An aspartate on a helix of anthranilate phosphoribosyltransferase from Campylobacterota takes hydrogen bonds from three antibody residues at once. That enzyme is our target, and the binder is an antibody Fv. Every structure and binding verdict here comes from prediction, not measurement.

Target sequence: MNTDDKELLKQVTLLGIMKKKPDETLNDVMVMLVDTGMYSMKEAKQIFKELKADKYLVDGCLTLKGITEAKAAEAMFKQG

Starting antibody: VH: QITLKESGPTLVKPTQTLTLTCTVSGFSLESDNVHWIRQPPGKALEWLGVITDFGFAAYNAAFMSRLTITKDNSKNQVVLTMNNMDPVDTATYYCARKEKGKRAFFYWGQGTLVTVSS VL: DIQMTQSPSSLSASVGDRVTITCKASQDVDKYLAWYQQKPGKAPKLLIYDATSRHTGVPDRFSGSGYGTDFTFTISSLQPEDIATYFCQQGRYFPATFGQGTKLEIK

Predicted structure:
């Protein structure tokens, strides 16, 4: 996975987390994203680790940084 | 009872745009991804793409330039659009769904045969 | 893309026979291998997922084994209603890819 692919996958992941339903866990979101085939489970786990390390996620919730990036990704994808 | 059903034209001419609709029941498009898969007569199935429960679409690179997948959650519809159809695109087109945590396709529509011919 | 190669491409057997079909992946797909049955004019039907797990309602005579690159599908005692094409699918890598199928006929 190259740098551009990883950036896209992080953006898709943040958007998926932001859109998570109240009765879903972060693991449910991870499984749904792996279901697309865009990620292996290993890649998904690594992306989640990086998002936590970069403080897009804290205690299982999106931070303001995470929400801001997810909304930016949503706007970019909706133009397409 | 989870169901998926494809609908659309059965005959298109070369260069025309194909539009197919997958209507789902028994689950919410806001909760599950929907995939498109096709099967040329006598050939292996080909995975085309997926639309996620939050509306992001991803595509097989071989079709990416001609393929768009969208959805309308309130209508329970997923729409496949494929531009510039060619006779080699003649196939049965399926929409399908996986099961949570599984990497196989548990639910399939009946399929619709699309013939591309002059 | 991961190439999925099935053997044999066609097969003829008698009712009661043990039938074995193999699937080889061009790269390691872990356990993420599914087997489907498809009858003419019908959608595929999932039989086996995760290499060995039988889908709900699938008779015990259907089984799967293998890991990594080499997978086997077995019908322990062939029944008349098992006339179909059988094919594998890998689910580890994008895009999902399918075997070309094995056409099973009864003598």
């Amino acid at each position: 996975m190259n740098t551009d692919d990883k950036e896209l996958l992080k953006q898709v992941t943040l958007l998926g987390i932001m859109k998570k339903k109240p009765d879903e866990t972060l693991n449910d979101v991870m499984v749904m994203l792996v279901d697309t085939g865009m990620y292996s489970m290993k890649e998904a786990k690594q992306i989640f680790k990086e998002l936590k390390a970069d403080k897009y996620l804290v205690d299982g919730c999106l931070t303001l940084k995470g929400i801001t990036e997810a909304k930016a990704a949503e706007a970019m994808f909706k133009q397409g | 009872q989870i169901t998926l059903k494809e609908s659309g034209p059965t005959l298109v001419k070369p260069t025309q745009t194909l539009t197919l609709t997958c209507t789902v029941s028994g689950f919410s498009l806001e909760s599950d991804n929907v995939h498109w898969i096709r099967q040329p007569p006598g050939k292996a199935l080909e995975w085309l793409g997926v639309i996620t429960d939050f509306g992001f679409a991803a595509y097989n690179a071989a079709f990416m330039s001609r393929l768009t997948i969208t959805k309308d959650n309130s209508k329970n519809q997923v729409v496949l659009t494929m531009n510039n159809m060619d006779p080699v695109d003649t196939a049965t087109y399926y929409c399908a769904r996986k099961e949570k945590g599984k990497r196989a396709f548990f639910y399939w529509g009946q399929g619709t045969l699309v013939t591309v011919s002059s | 893309d991961i190439q999925m190669t099935q053997s044999p491409s066609s097969l003829s057997a008698s009712v009661g026979d043990r039938v074995t079909i193999t699937c080889k992946a061009s790269q390691d797909v872990d356990k993420y291998l599914a087997w489907y049955q498809q009858k003419p004019g019908k959608a595929p039907k999932l039989l086996i997922y995760d290499a060995t797990s039988r889908h709900t309602g699938v008779p015990d005579r259907f089984s799967g084994s293998g890991y990594g690159t080499d997978f086997t599908f077995t019908i322990s005692s062939l029944q008349p209603e098992d006339i179909a094409t059988y094919f594998c699918q890998q689910g580890r890598y994008f895009p999902a890819t399918f075997g070309q199928g094995t056409k099973l006929e009864i003598k």

H: and L: mark the antibody's heavy and light chains, target residues have no prefix, and numbering is sequential along each chain. The aspartate is Asp35, held by H:Asn33, H:His35 and, through its backbone, H:Lys98.

## H:Asn33 in CDR-H1

Does H:Asn33Asp strengthen predicted binding? No, it weakens it greatly. The asparagine hydrogen-bonds to Asp35 and the Met32 backbone, while the mutant cannot be placed reliably. Aspartate probably fails because it replaces a hydrogen-bond donor with a negative charge beside Asp35.

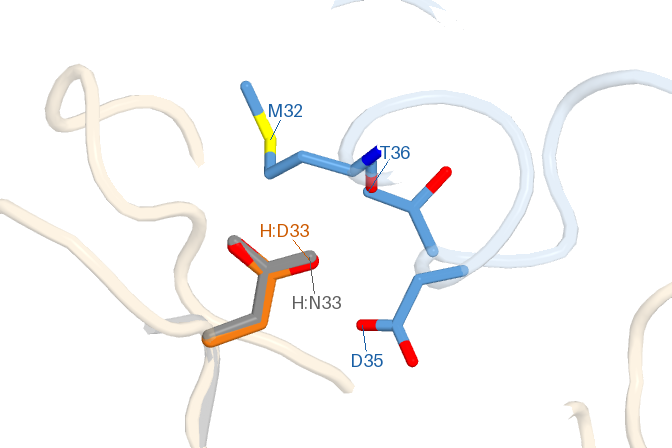
H:Asn33Asp overlaid on the earlier pose, with the old side chain gray, the new one orange, and target Met32, Asp35 and Thr36 blue. In every panel, a dashed line is a polar contact in that particular model; a bond that most other predictions lack is treated as absent in the text.

## H:Val50 in CDR-H2

What verdict describes the predicted effect of H:Val50Asn? Decline, and a steep one. Valine rests against Thr36, and with asparagine no convincing complex forms. A polar amide seems a poor replacement for this small hydrophobic contact.

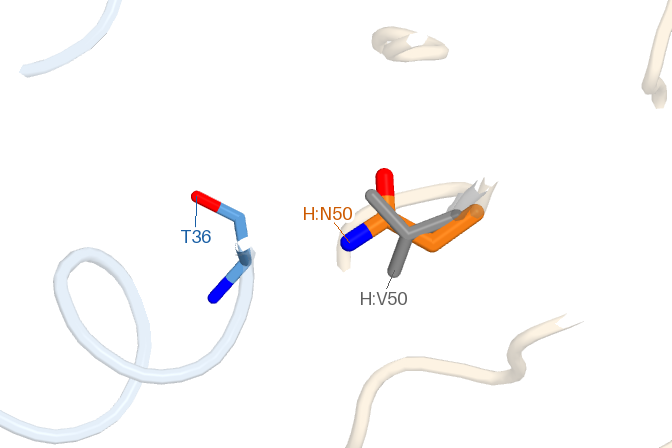
H:Val50Asn on the earlier pose, beside Thr36.

## H:Val50 and L:Phe94

Is modelled binding worse or better with H:Val50His + L:Phe94Glu? Far worse. The original residues lie against Thr36 and against Gly37 and Met38, respectively, and the mutant's position is uncertain. Both substitutions make nonpolar contacts polar, so either could be responsible.

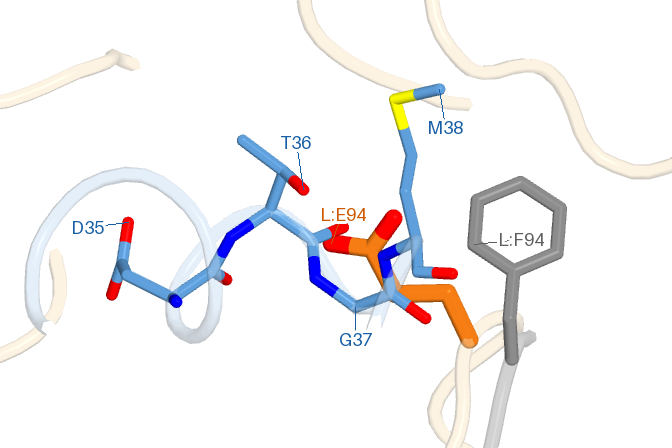
L:Phe94Glu on the earlier pose, near Gly37 and Met38.

## L:Tyr93 in CDR-L3

Is L:Tyr93His predicted to be beneficial, detrimental or neutral? Beneficial, and the mutant becomes the best design so far. Both rings only graze Gly37, so the contacts do not explain the gain.

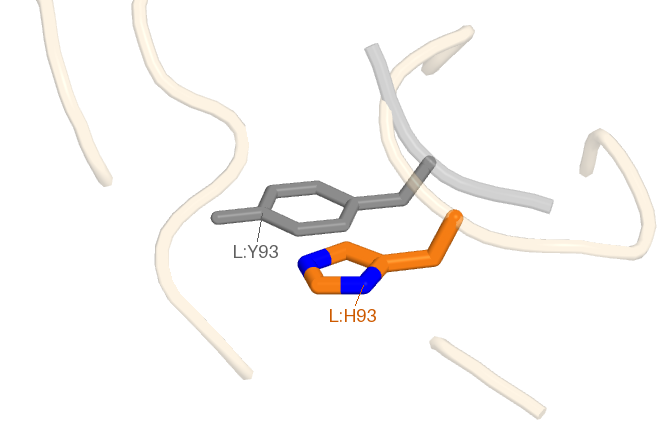
L:Tyr93His, with no target residue close enough to draw.

## H:Asp53 in CDR-H2

Might H:Asp53Ser bind more poorly? Yes, poorer binding is expected. Aspartate sits near the like charge of Glu24, while serine merely brushes Met32. Relieving that repulsion sounds helpful, but hydrogen bonds vanish between H:His35 and Asp35 and between the H:Glu30 backbone and Lys21. Those losses may outweigh the relief.

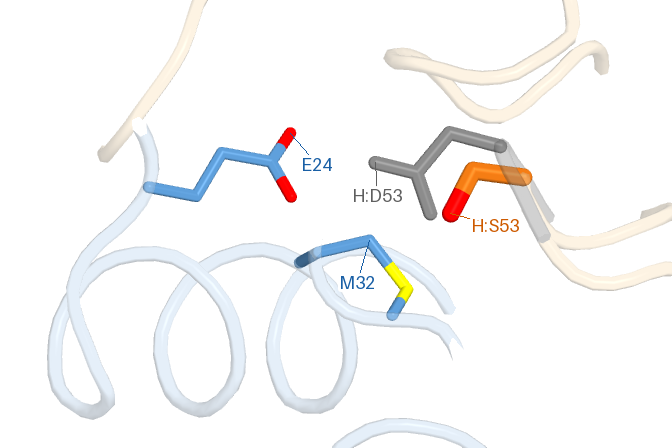
H:Asp53Ser with Glu24 and Met32.

## H:Gly55 and L:Phe94

Is H:Gly55Leu + L:Phe94Ser likely to hurt the interaction? Yes, the predicted damage is large. The glycine has no steady target contact, the phenylalanine covers Gly37 and Met38, and the mutant finds no dependable fit. Losing the ring may be the cause, or leucine may strain its loop.

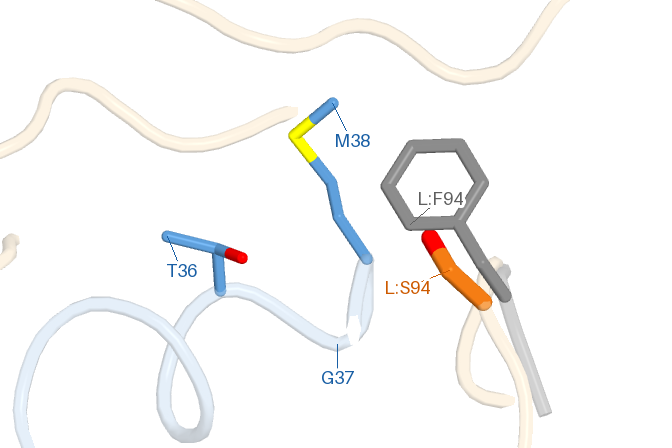
L:Phe94Ser on the earlier pose, near Thr36, Gly37 and Met38.

## L:Arg92 in CDR-L3

Does L:Arg92Ser strengthen binding? No, computed binding stays about the same, so arginine stays. It only skims Ser40 and Glu43, and serine makes no lasting contact. In this design there appears to be little to lose.

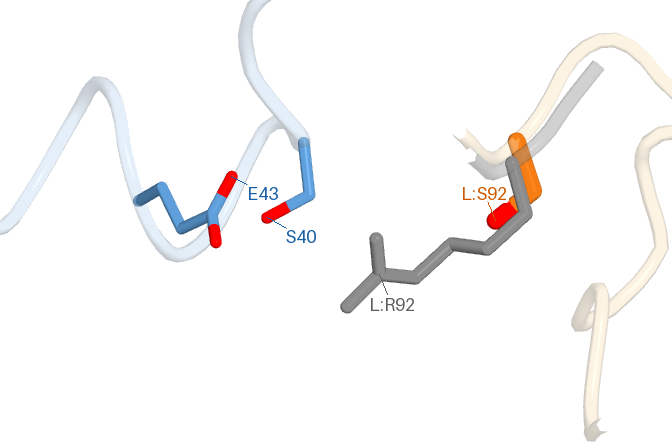
L:Arg92Ser with Ser40 and Glu43.

## A ring at H:33

What is expected from H:Asn33Tyr? Decline, a severe one. Asparagine fits against Asp35 and bonds to both it and the Met32 backbone, whereas tyrosine yields no trustworthy pose. Together with the aspartate mutant, this suggests the position needs a compact hydrogen-bond donor.

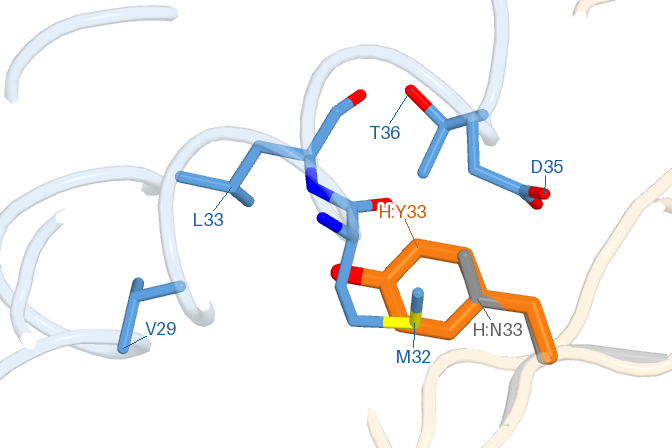
H:Asn33Tyr on the earlier pose, among Met32, Leu33, Asp35 and Thr36.

## H:Glu30 in CDR-H1

Is predicted binding worse or better with H:Glu30Thr? Better, and it joins L:Tyr93His in the best design so far. Glutamate hydrogen-bonds to Lys21 only through its backbone, while threonine uses its side chain. A hydroxyl held close to the main chain may have just the reach this lysine needs.

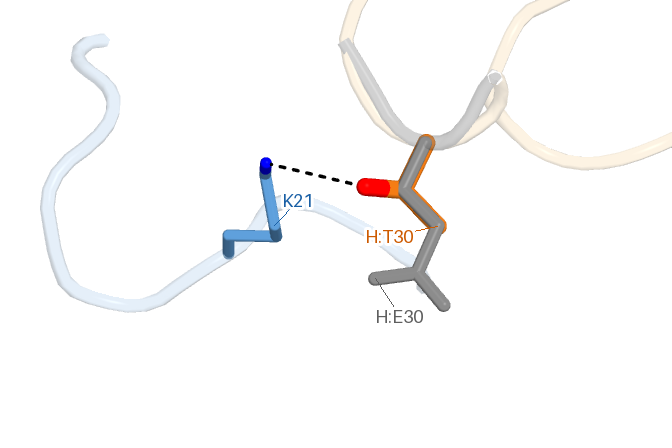
H:Glu30Thr beside Lys21.

## H:Phe56 in CDR-H2

Which label suits H:Phe56Ser: beneficial, detrimental or neutral? Strongly detrimental, by prediction. The ring spans Val12, Met38 and Phe77, and without it the antibody has no well-defined placement. Serine is presumably too small and polar to bridge these hydrophobic side chains.

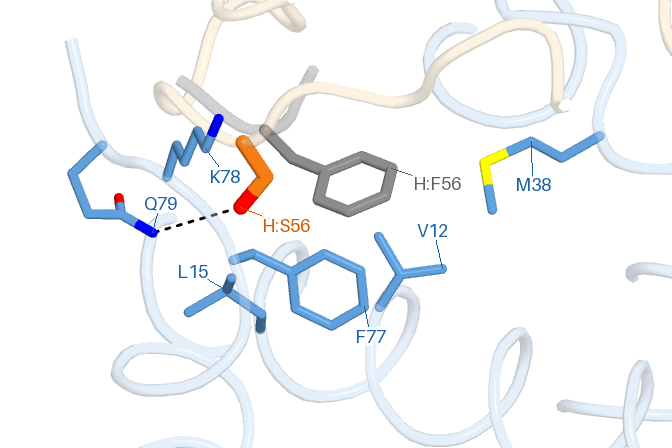
H:Phe56Ser with Val12, Leu15, Met38 and Phe77.

## H:Asp32 and H:Phe54

Might H:Asp32Val + H:Phe54Thr bind more poorly? Yes, much poorer binding is expected. The aspartate hardly reaches Met32, but the phenylalanine nestles against Leu15, Gly16, Lys19 and Leu33. The mutant's pose is unreliable. Losing the ring is the likelier cause, though the pair does not isolate it.

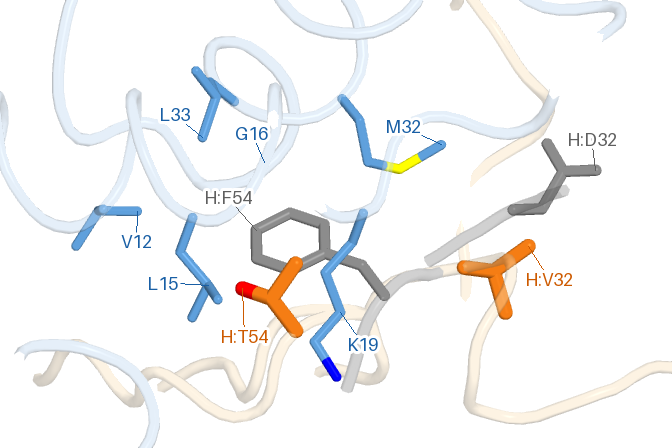
H:Asp32Val + H:Phe54Thr with Leu15, Gly16, Lys19, Met32 and Leu33.

## An amide at H:30

Would H:Thr30Gln be likely to hurt? Yes, predicted binding falls. Threonine's hydrogen bond to Lys21 gives way to a backbone bond like the one glutamate makes. Since glutamine is neutral, threonine's advantage probably involves its geometry as well as any benefit of removing a charge.

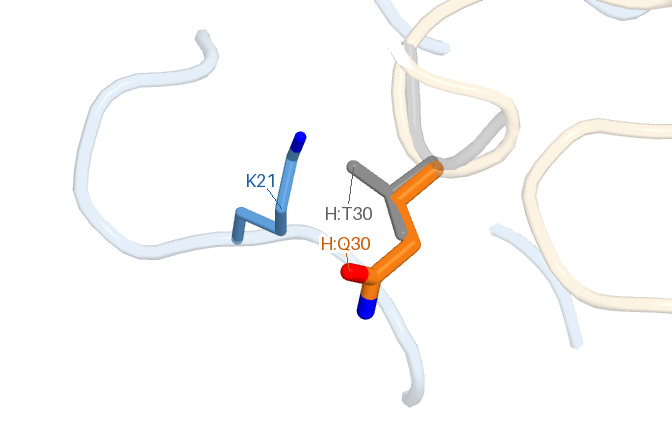
H:Thr30Gln beside Lys21.

## A charge at H:54

Does H:Phe54Arg strengthen binding? No, modelled binding gets far weaker. The ring's seat on Leu15, Gly16, Lys19 and Leu33 is replaced by no credible arrangement. Arginine likely suits neither the hydrophobic surface nor the positive charge of Lys19.

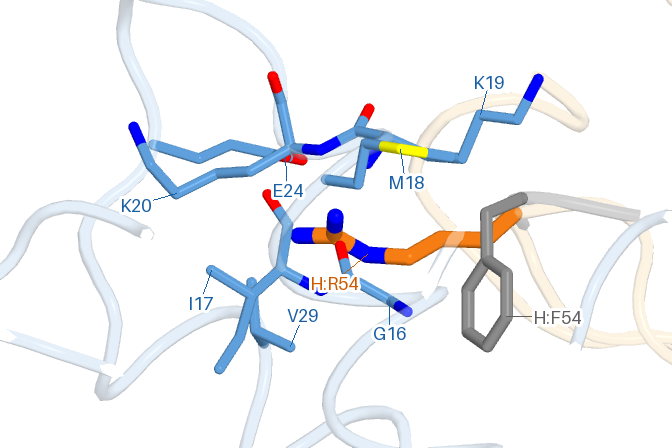
H:Phe54Arg on the earlier pose, near Gly16, Lys19 and Glu24.

## H:Arg103 in CDR-H3

What verdict sums up the prediction for H:Arg103Met? Improvement, so methionine is carried forward. Both side chains lean on Val34. The contact is unchanged, but an uncharged, flexible methionine plausibly makes a better neighbour for valine than arginine, whose charged tip prefers water.

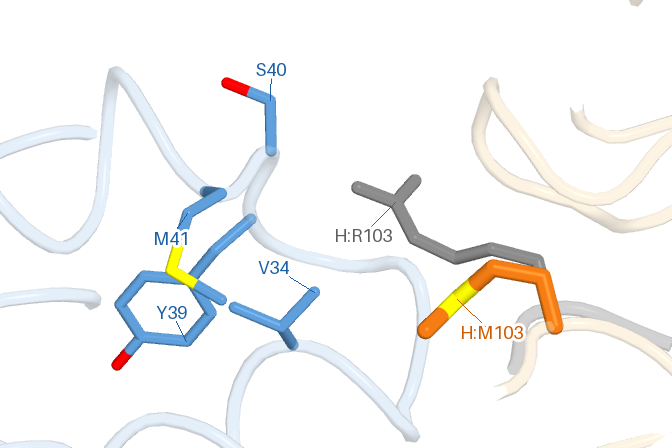
H:Arg103Met with Val34, Tyr39, Ser40 and Met41.

## L:Arg92 revisited

Is binding worse or better with L:Arg92Ser, now alongside H:Thr30 and H:Met103? Far worse, the prediction says. Arginine here rests on Ser40, while serine makes a backbone-to-backbone hydrogen bond with Met41. Elsewhere, H:Thr30 gains a backbone bond to Lys21 and H:Lys100 loses its salt bridge to Asp28.

These mixed changes do not clearly explain so large a drop. They come from a substitution that looks neutral in an earlier design, a reminder that background matters.

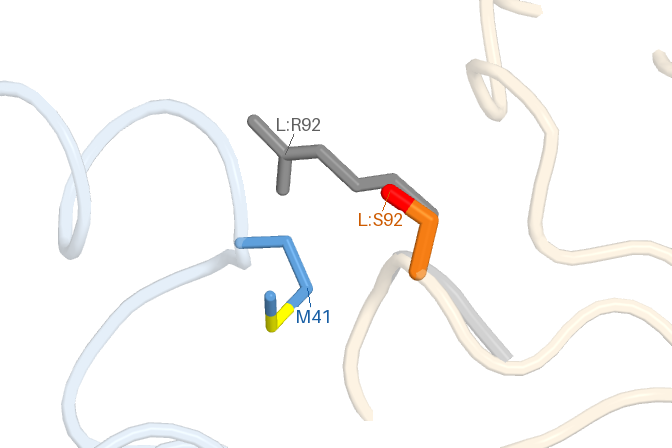
L:Arg92Ser near Met41, with the old binder overlaid on the new pose.

## H:Asp32 and H:Gly101

Is H:Asp32Tyr + H:Gly101Leu beneficial, detrimental or neutral? Beneficial in the prediction, and both substitutions are kept. Tyrosine, like aspartate, only grazes Met32, whereas leucine settles onto Val31, which glycine scarcely reaches. H:Asn33 also gains contact with Met32, and the salt bridge from H:Lys100 to Asp28 is lost. Added hydrophobic contact may explain the gain, but neither substitution can take the credit alone.

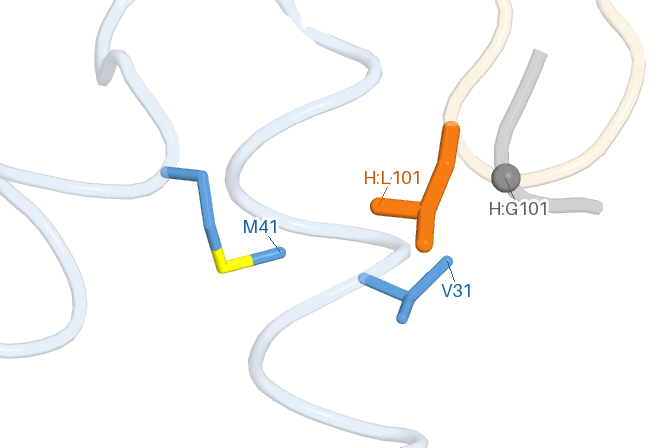
H:Gly101Leu with Val31 and Met41.

## The resulting design

The best design overall carries H:Glu30Thr + H:Asp32Tyr + H:Gly101Leu + H:Arg103Met + L:Tyr93His. It is predicted to bind far better than the start, with a confidently modelled interface.

Its sequence: VH: QITLKESGPTLVKPTQTLTLTCTVSGFSLTSYNVHWIRQPPGKALEWLGVITDFGFAAYNAAFMSRLTITKDNSKNQVVLTMNNMDPVDTATYYCARKEKLKMAFFYWGQGTLVTVSS VL: DIQMTQSPSSLSASVGDRVTITCKASQDVDKYLAWYQQKPGKAPKLLIYDATSRHTGVPDRFSGSGYGTDFTFTISSLQPEDIATYFCQQGRHFPATFGQGTKLEIK

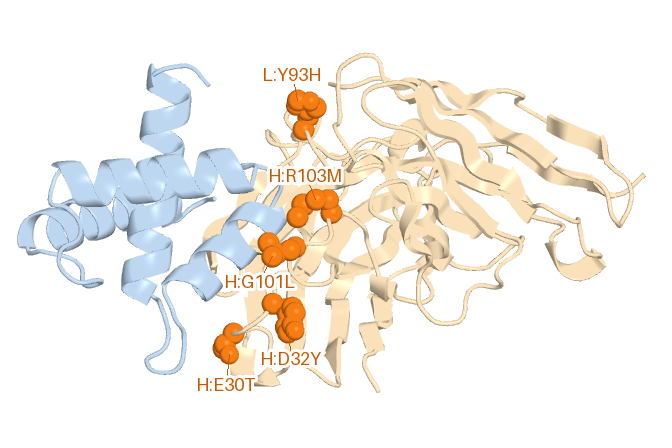
The whole final complex, with the target pale blue, the binder pale orange, and side chains that differ from the start as orange spheres.

## What this target wants

The predictions favor hydrogen-bond donors around Asp35, supplied by H:Asn33, H:His35 and H:Lys98, with hydrophobic contacts around them. H:Phe54 covers the Leu15 and Leu33 patch, H:Phe56 spans Val12, Met38 and Phe77, and the small H:Val50 meets Thr36. L:Phe94 on Gly37 and Met38 also looks worth keeping, although it changes only in paired substitutions.

Further out, they favor a short hydroxyl side chain at H:30 for Lys21 and methionine at H:103 for Val34. Leucine at H:101 against Val31 does well in company with H:Tyr32, and histidine at L:93 helps for no visible reason.

They disfavor an acid or a bulky ring at H:33, and polar or charged replacements at H:50, H:54 and H:56. Charge pairing alone is a poor guide: the predictions prefer aspartate to serine at H:53 despite nearby Glu24, and the best design does without the Asp28 salt bridge. They also favor keeping L:Arg92, whose replacement looks harmless in one background and very costly in another.